The site on this target includes the very last residue of the chain, a tryptophan, whose broad indole ring the starting nanobody surrounds with framework and CDR side chains. The target is a type II toxin-antitoxin system RelE/ParE family toxin from Streptomycetaceae, possibly a single domain of it.

Target sequence: MSRYRITYSHRAETGLASLAPGVRTQVESQIARSVGNDPYGHGSAPVGKDKDLRDATIGRFVIIRYKITSNALVVTVLRAVAPW

Starting nanobody: QVQLVESGGGVVQTGDSLMLSCTVSGHTSSVDIVGWFRQTPRKQREFVAAILVGSGVTIYGNSVKGRFTVSRDNAKNMVYLRMNSLKPEDTAVYFCAVKIFTDDSDDGFTSETYWGQGTQVTVSS

All structures and all effects on binding come from computational prediction rather than measurement. Numbering is sequential along each chain and follows no antibody scheme. Each trial makes replacements in the template, the best design so far. Replaced residues belong to the binder, and the partners they contact belong to the target.

The first trial is G54K in CDR2, where Gly54 makes a backbone-to-backbone hydrogen bond with the target's Gly48. The modelled interface improves, and this design becomes the template. Lys54 keeps the same bond, which needs no particular side chain, so the contacts leave the gain unexplained.

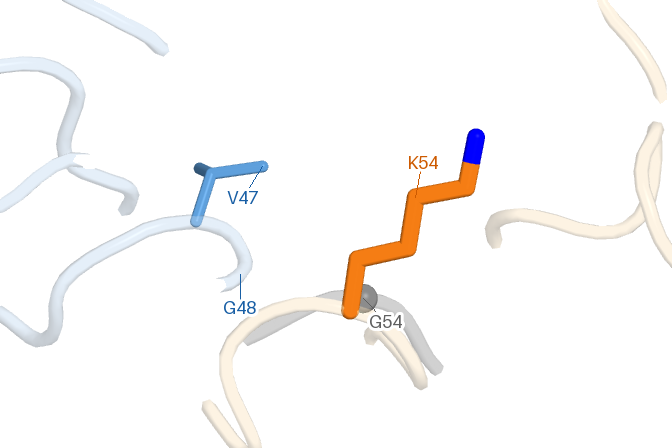
G54K beside Val47 and Gly48, with the old side chain gray, the new one orange and target residues blue. The close-ups each come from a single predicted structure, whose polar contacts are dashed; the text follows the consensus of the predictions, so the two can differ.

T102S+E112Y alters two CDR3 residues that lack steady target contacts. Predicted affinity increases, and both replacements join the template. Ser102 forms a backbone hydrogen bond with Arg79, while Tyr112 packs against Pro83 and Trp84 and hydrogen-bonds to the Pro83 backbone. An aromatic ring plausibly suits those two ring-bearing residues, but neither replacement is tested alone.

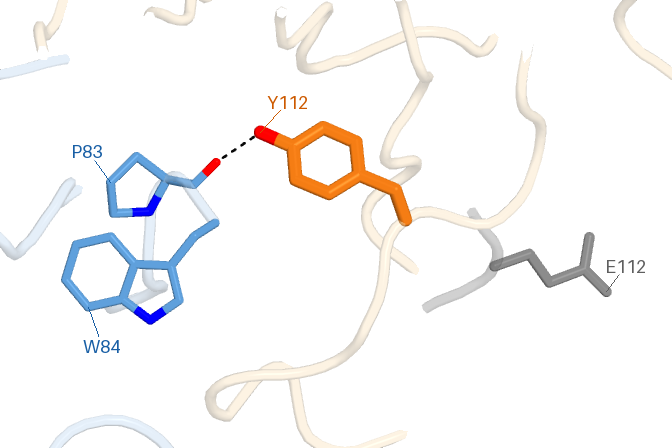
E112Y near the target's Pro83 and Trp84, with the old binder overlaid on the new pose.

S102T+F109L restores threonine at the position bonded to Arg79 and replaces a phenylalanine lying against Ser18, Leu19, Val81 and Ala82. Predicted affinity is about the same, so the template stays. Thr102 keeps the backbone bond, and Leu109 has no lasting contact. The packing of the binder's Phe109 appears dispensable.

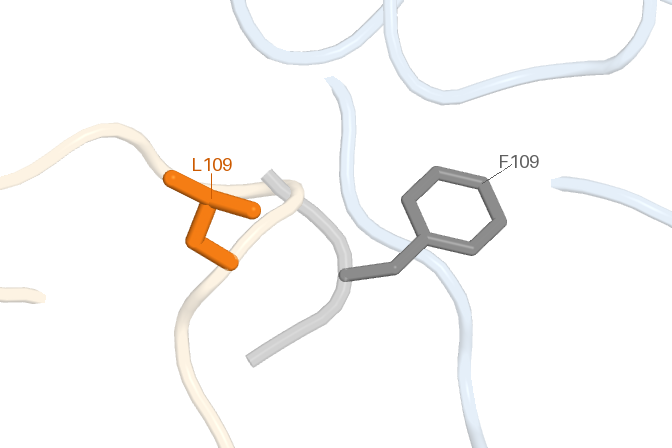
F109L, with the old binder overlaid on the new pose and no target residue close enough to draw.

In T58D+D103E, Thr58 of CDR2 only grazes the target's Thr57, whereas Asp103 of CDR3 has a backbone hydrogen bond with Arg11 and a salt bridge with Arg79. The modelled interface holds level, and neither replacement is kept. Asp58 stays marginal and Glu103 loses steady contact, suggesting that this salt bridge is not essential.

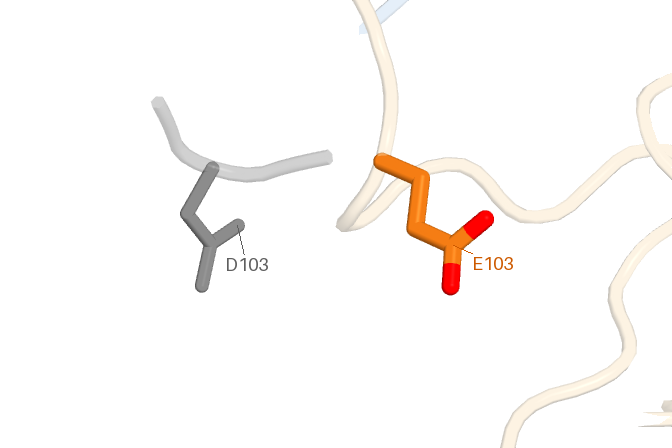
D103E, with the old binder overlaid on the new pose and no target residue within drawing range.

D106S replaces a CDR3 aspartate that brushes His10, Arg11 and Thr14. The variant is about as good a predicted binder as the template, which stands. Ser106 makes no steady contact, and the aspartate probably had little to lose.

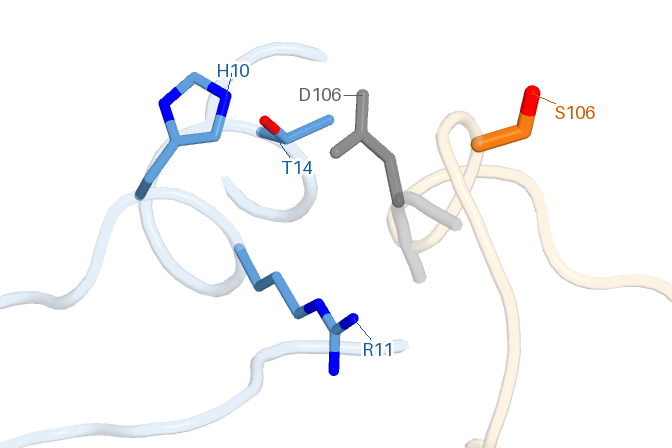
D106S with the target's His10, Arg11 and Thr14.

S55I+F109W revisits Phe109 and its patch around Val81, and replaces CDR2's Ser55, which nestles against Ala45, Val47 and Asp55 and hydrogen-bonds to that aspartate. The modelled interface deteriorates sharply. The pose shifts, leaving Ile55 on Ala45 alone and Trp109 on Arg65, Arg79 and Val81, and the binder's Lys54 loses its bond to Gly48. Either larger side chain could be responsible.

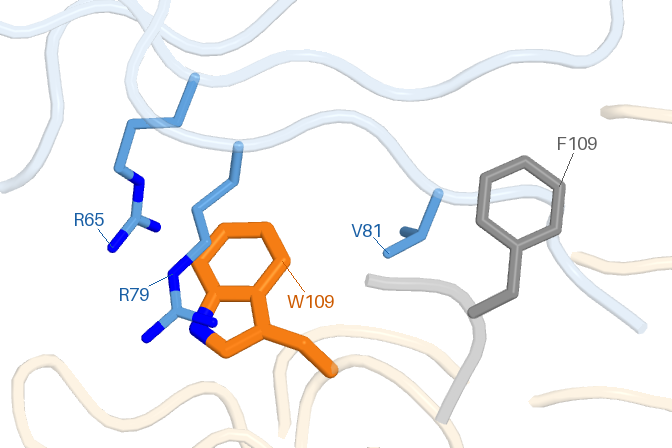
F109W with the target's Arg65, Arg79 and Val81, the old binder overlaid on the new pose.

S55T adds just a methyl group to the serine bonded to the target's Asp55. The result is a far poorer predicted binder. Thr55 still packs on Val47 and Asp55 and retains the hydrogen bond, but the Ala45 contact goes, as does the backbone bond from binder Lys54 to Gly48. A hydroxyl is apparently not enough: even a small branch may push CDR2 off the target's loop.

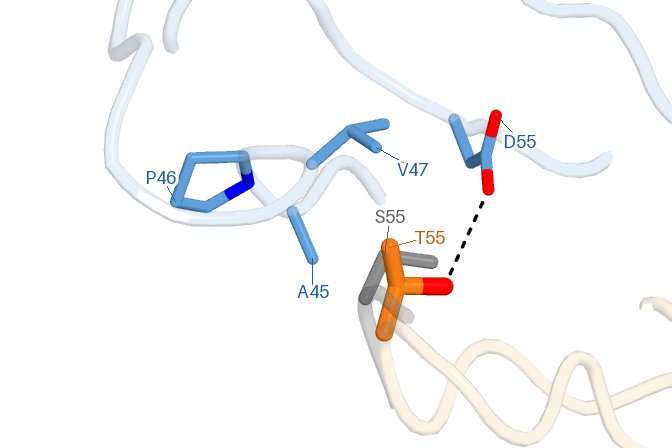
S55T among the target's Ala45, Pro46, Val47 and Asp55.

T110L changes a CDR3 threonine with no steady partner. Predicted affinity increases, and Leu110 enters the template. The leucine only skims Arg79 and Val81, but the binder's Asp107 gains hydrogen bonds involving its own backbone with Thr14 and the target's backbone at Ala80. The benefit may therefore be indirect, through a better-seated loop.

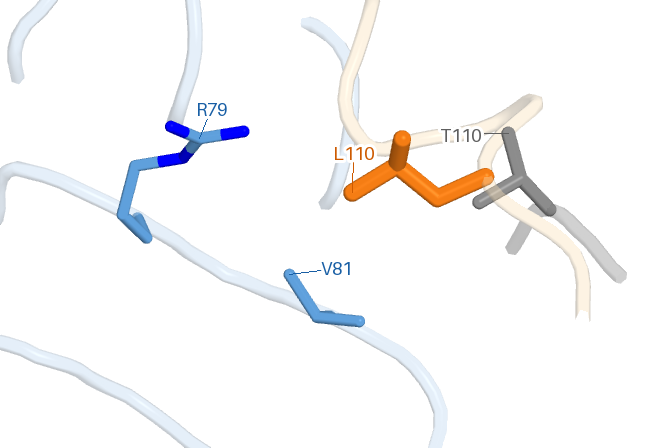
T110L near the target's Arg79 and Val81.

S55K puts a long, positive side chain in place of the serine that touches Ala45, Val47 and the acidic Asp55. Predicted affinity decreases steeply. Lys55 forms no salt bridge with the aspartate and rests on the target's Thr57 in a shifted pose, while the binder's Phe37 loses Trp84. Complementary charge probably cannot help a side chain that does not fit.

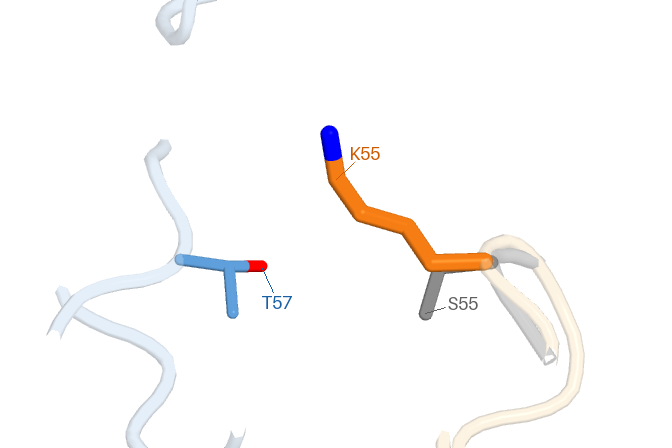
S55K with the target's Thr57, the old binder overlaid on the new pose.

S102F exchanges the serine whose backbone bonds to Arg79 for a bulky aromatic residue. This is a poorer predicted binder. Phe102 makes only glancing contact with Arg11 and Arg79, and the bond is gone. Since serine and threonine both support that bond, the ring probably disturbs the local backbone.

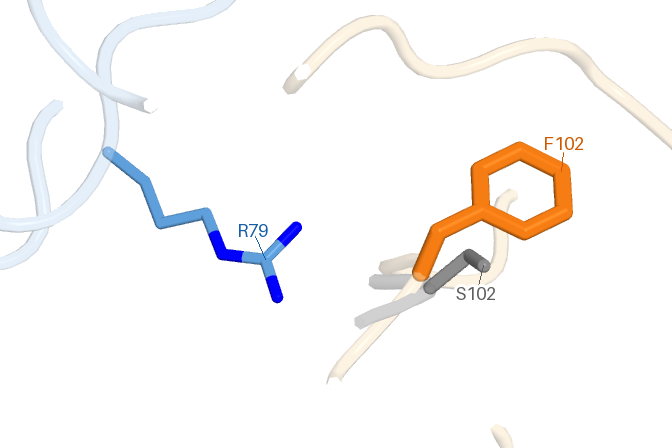
S102F beside the target's Arg79.

S55N offers an amide in place of the hydroxyl that bonds to the target's Asp55. The modelled interface deteriorates greatly. Asn55 touches only Ala45, and the binder's Lys54 loses both Val47 and Gly48. As with threonine, polarity does not seem to make up for extra size.

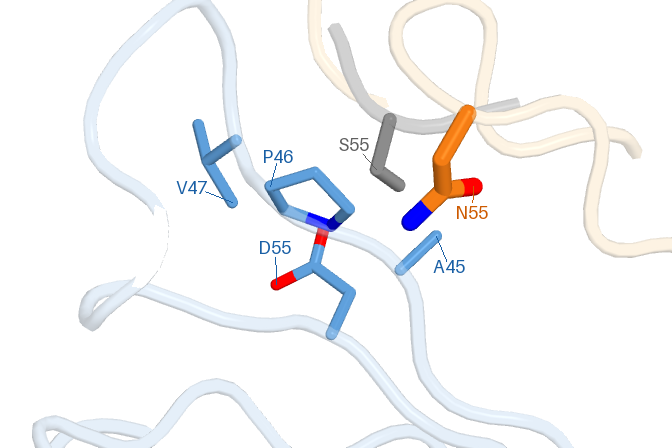
S55N with the target's Ala45, Pro46, Val47 and Asp55.

L52N+Y112L replaces CDR2's Leu52, which packs against Asp55 and Ile63, and the tyrosine resting on Pro83 and Trp84. Predicted affinity decreases by a wide margin. Asn52 hydrogen-bonds to Asp55 but leaves Ile63, and Leu112 has no steady contact. Packing is lost in both places, so the blame cannot be apportioned.

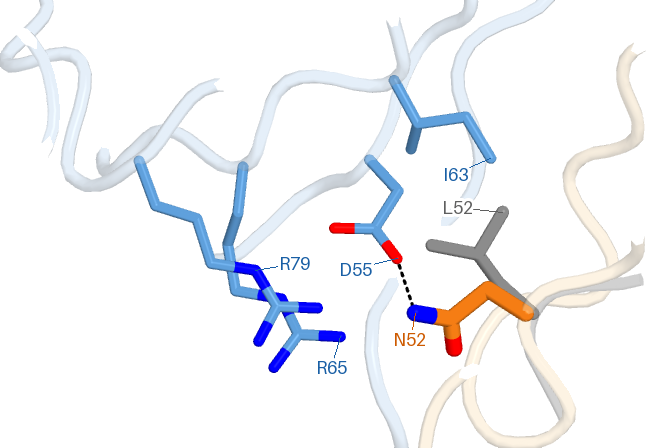
L52N with the target's Asp55, Ile63, Arg65 and Arg79.

L52E places a negative charge where the leucine meets Asp55 and Ile63. The design is a much poorer predicted binder. Glu52 gains salt bridges with Arg65 and Arg79 but sits close to the like-charged Asp55. The binder also loses the bridge from its Asp32 to Arg65 and the backbone bond to Gly48. The new ion pairs seem a poor trade for nonpolar packing.

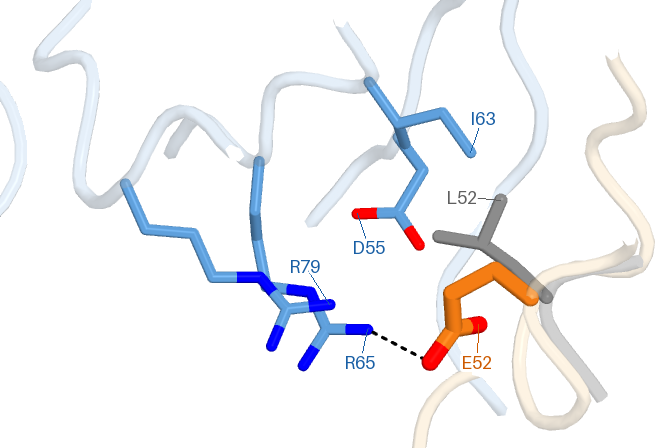
L52E with the target's Asp55, Ile63, Arg65 and Arg79.

L52K tries a positive charge at the same contact with Asp55 and Ile63. Again the modelled interface deteriorates severely. Lys52 still packs on Ile63 but approaches the positive Arg65. With acidic and basic target residues both nearby, either charge meets a repelling neighbour, which may explain why neutral leucine fits best.

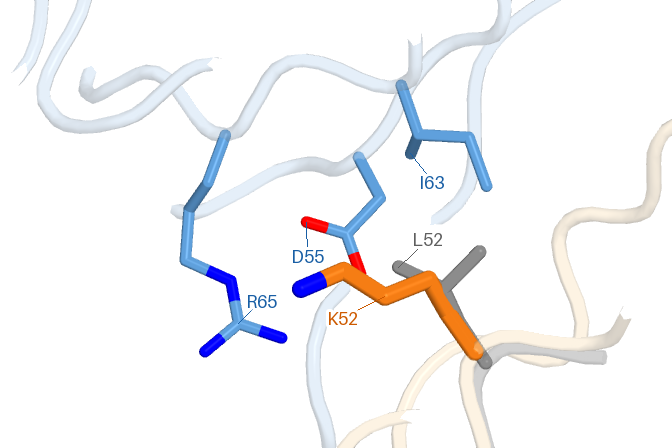
L52K with the target's Asp55, Ile63 and Arg65.

G108V adds a side chain to a CDR3 glycine in faint contact with the helical residues Thr14, Gly15 and Ser18. Predicted affinity decreases. Val108 packs on Thr14 and Gly15, yet the binder's Phe101 loses Arg65 and its Ser102 loses the bond to Arg79. The loop may need glycine's flexibility or small size to settle.

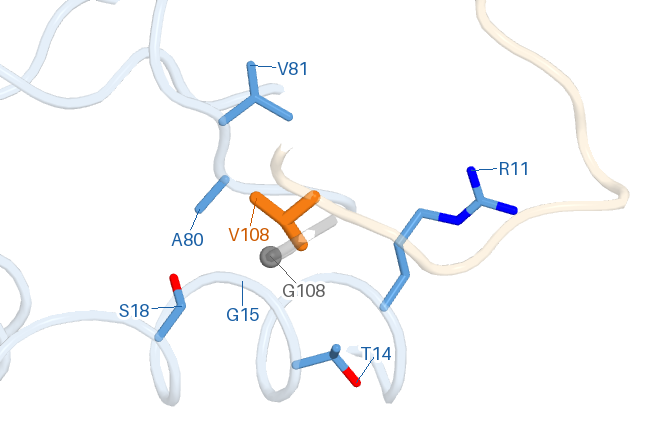
G108V near the target's Thr14, Gly15 and Ser18.

S55Y+F101T replaces the serine at Ala45, Val47 and Asp55, together with a CDR3 phenylalanine that lies across Arg65, Arg79 and Val81. The variant is a far poorer predicted binder. It cannot be placed reliably on the target, so no new contacts can be read. Crowding by tyrosine would fit the other results at binder position 55, though losing the phenylalanine may also matter.

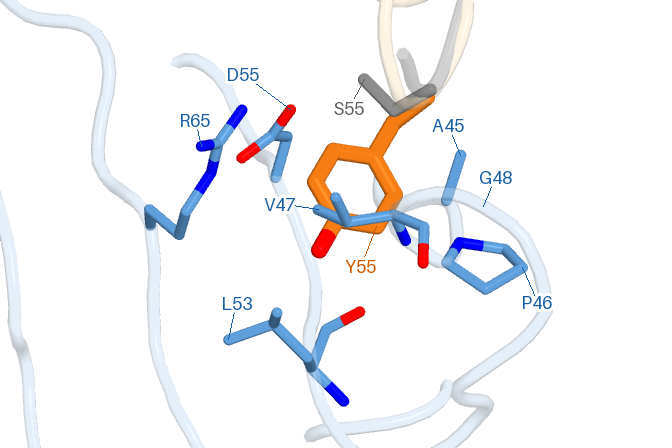
S55Y near the target's Ala45, Val47, Gly48 and Asp55, with the variant overlaid on the template's pose.

The best design overall carries G54K+T102S+E112Y+T110L. It is a far better predicted binder than the starting nanobody, and its interface is modelled with confidence.

Final nanobody: QVQLVESGGGVVQTGDSLMLSCTVSGHTSSVDIVGWFRQTPRKQREFVAAILVKSGVTIYGNSVKGRFTVSRDNAKNMVYLRMNSLKPEDTAVYFCAVKIFSDDSDDGFLSYTYWGQGTQVTVSS

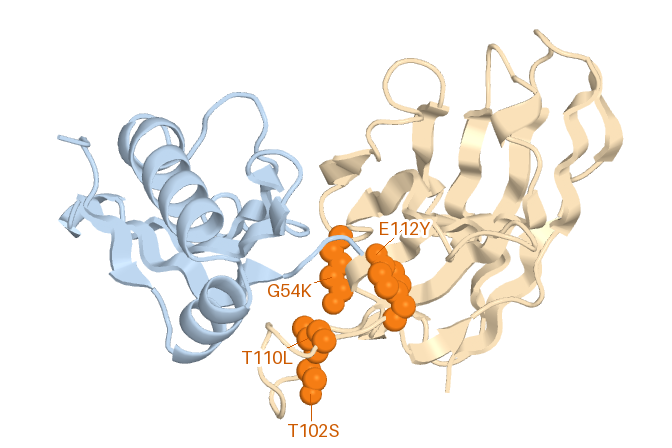
The final complex, with the target pale blue, the binder pale orange and side chains that differ from the start as orange spheres.

Against this target, the predictions favor a closely fitted CDR2: small Ser55 bonded to the target's Asp55, nonpolar Leu52 against Ile63, and Lys54 with its backbone paired to Gly48. The best model meets the target's Pro83 and Trp84 with aromatic rings from Phe47 and Tyr112, joined at Trp84 by Phe37. The target's Arg65 and Arg79 pair with binder aspartates, notably Asp32 and Asp107, and pack against Phe101, although these binder residues are not tested singly.

In CDR3, the predictions favor serine or threonine at 102, glycine at 108 and leucine at 110, and they tolerate the changes tried at 103 and 106. They argue against anything larger than serine at binder position 55, either charge at 52, and added bulk at 102 or 108, even when the new side chain makes contacts of its own.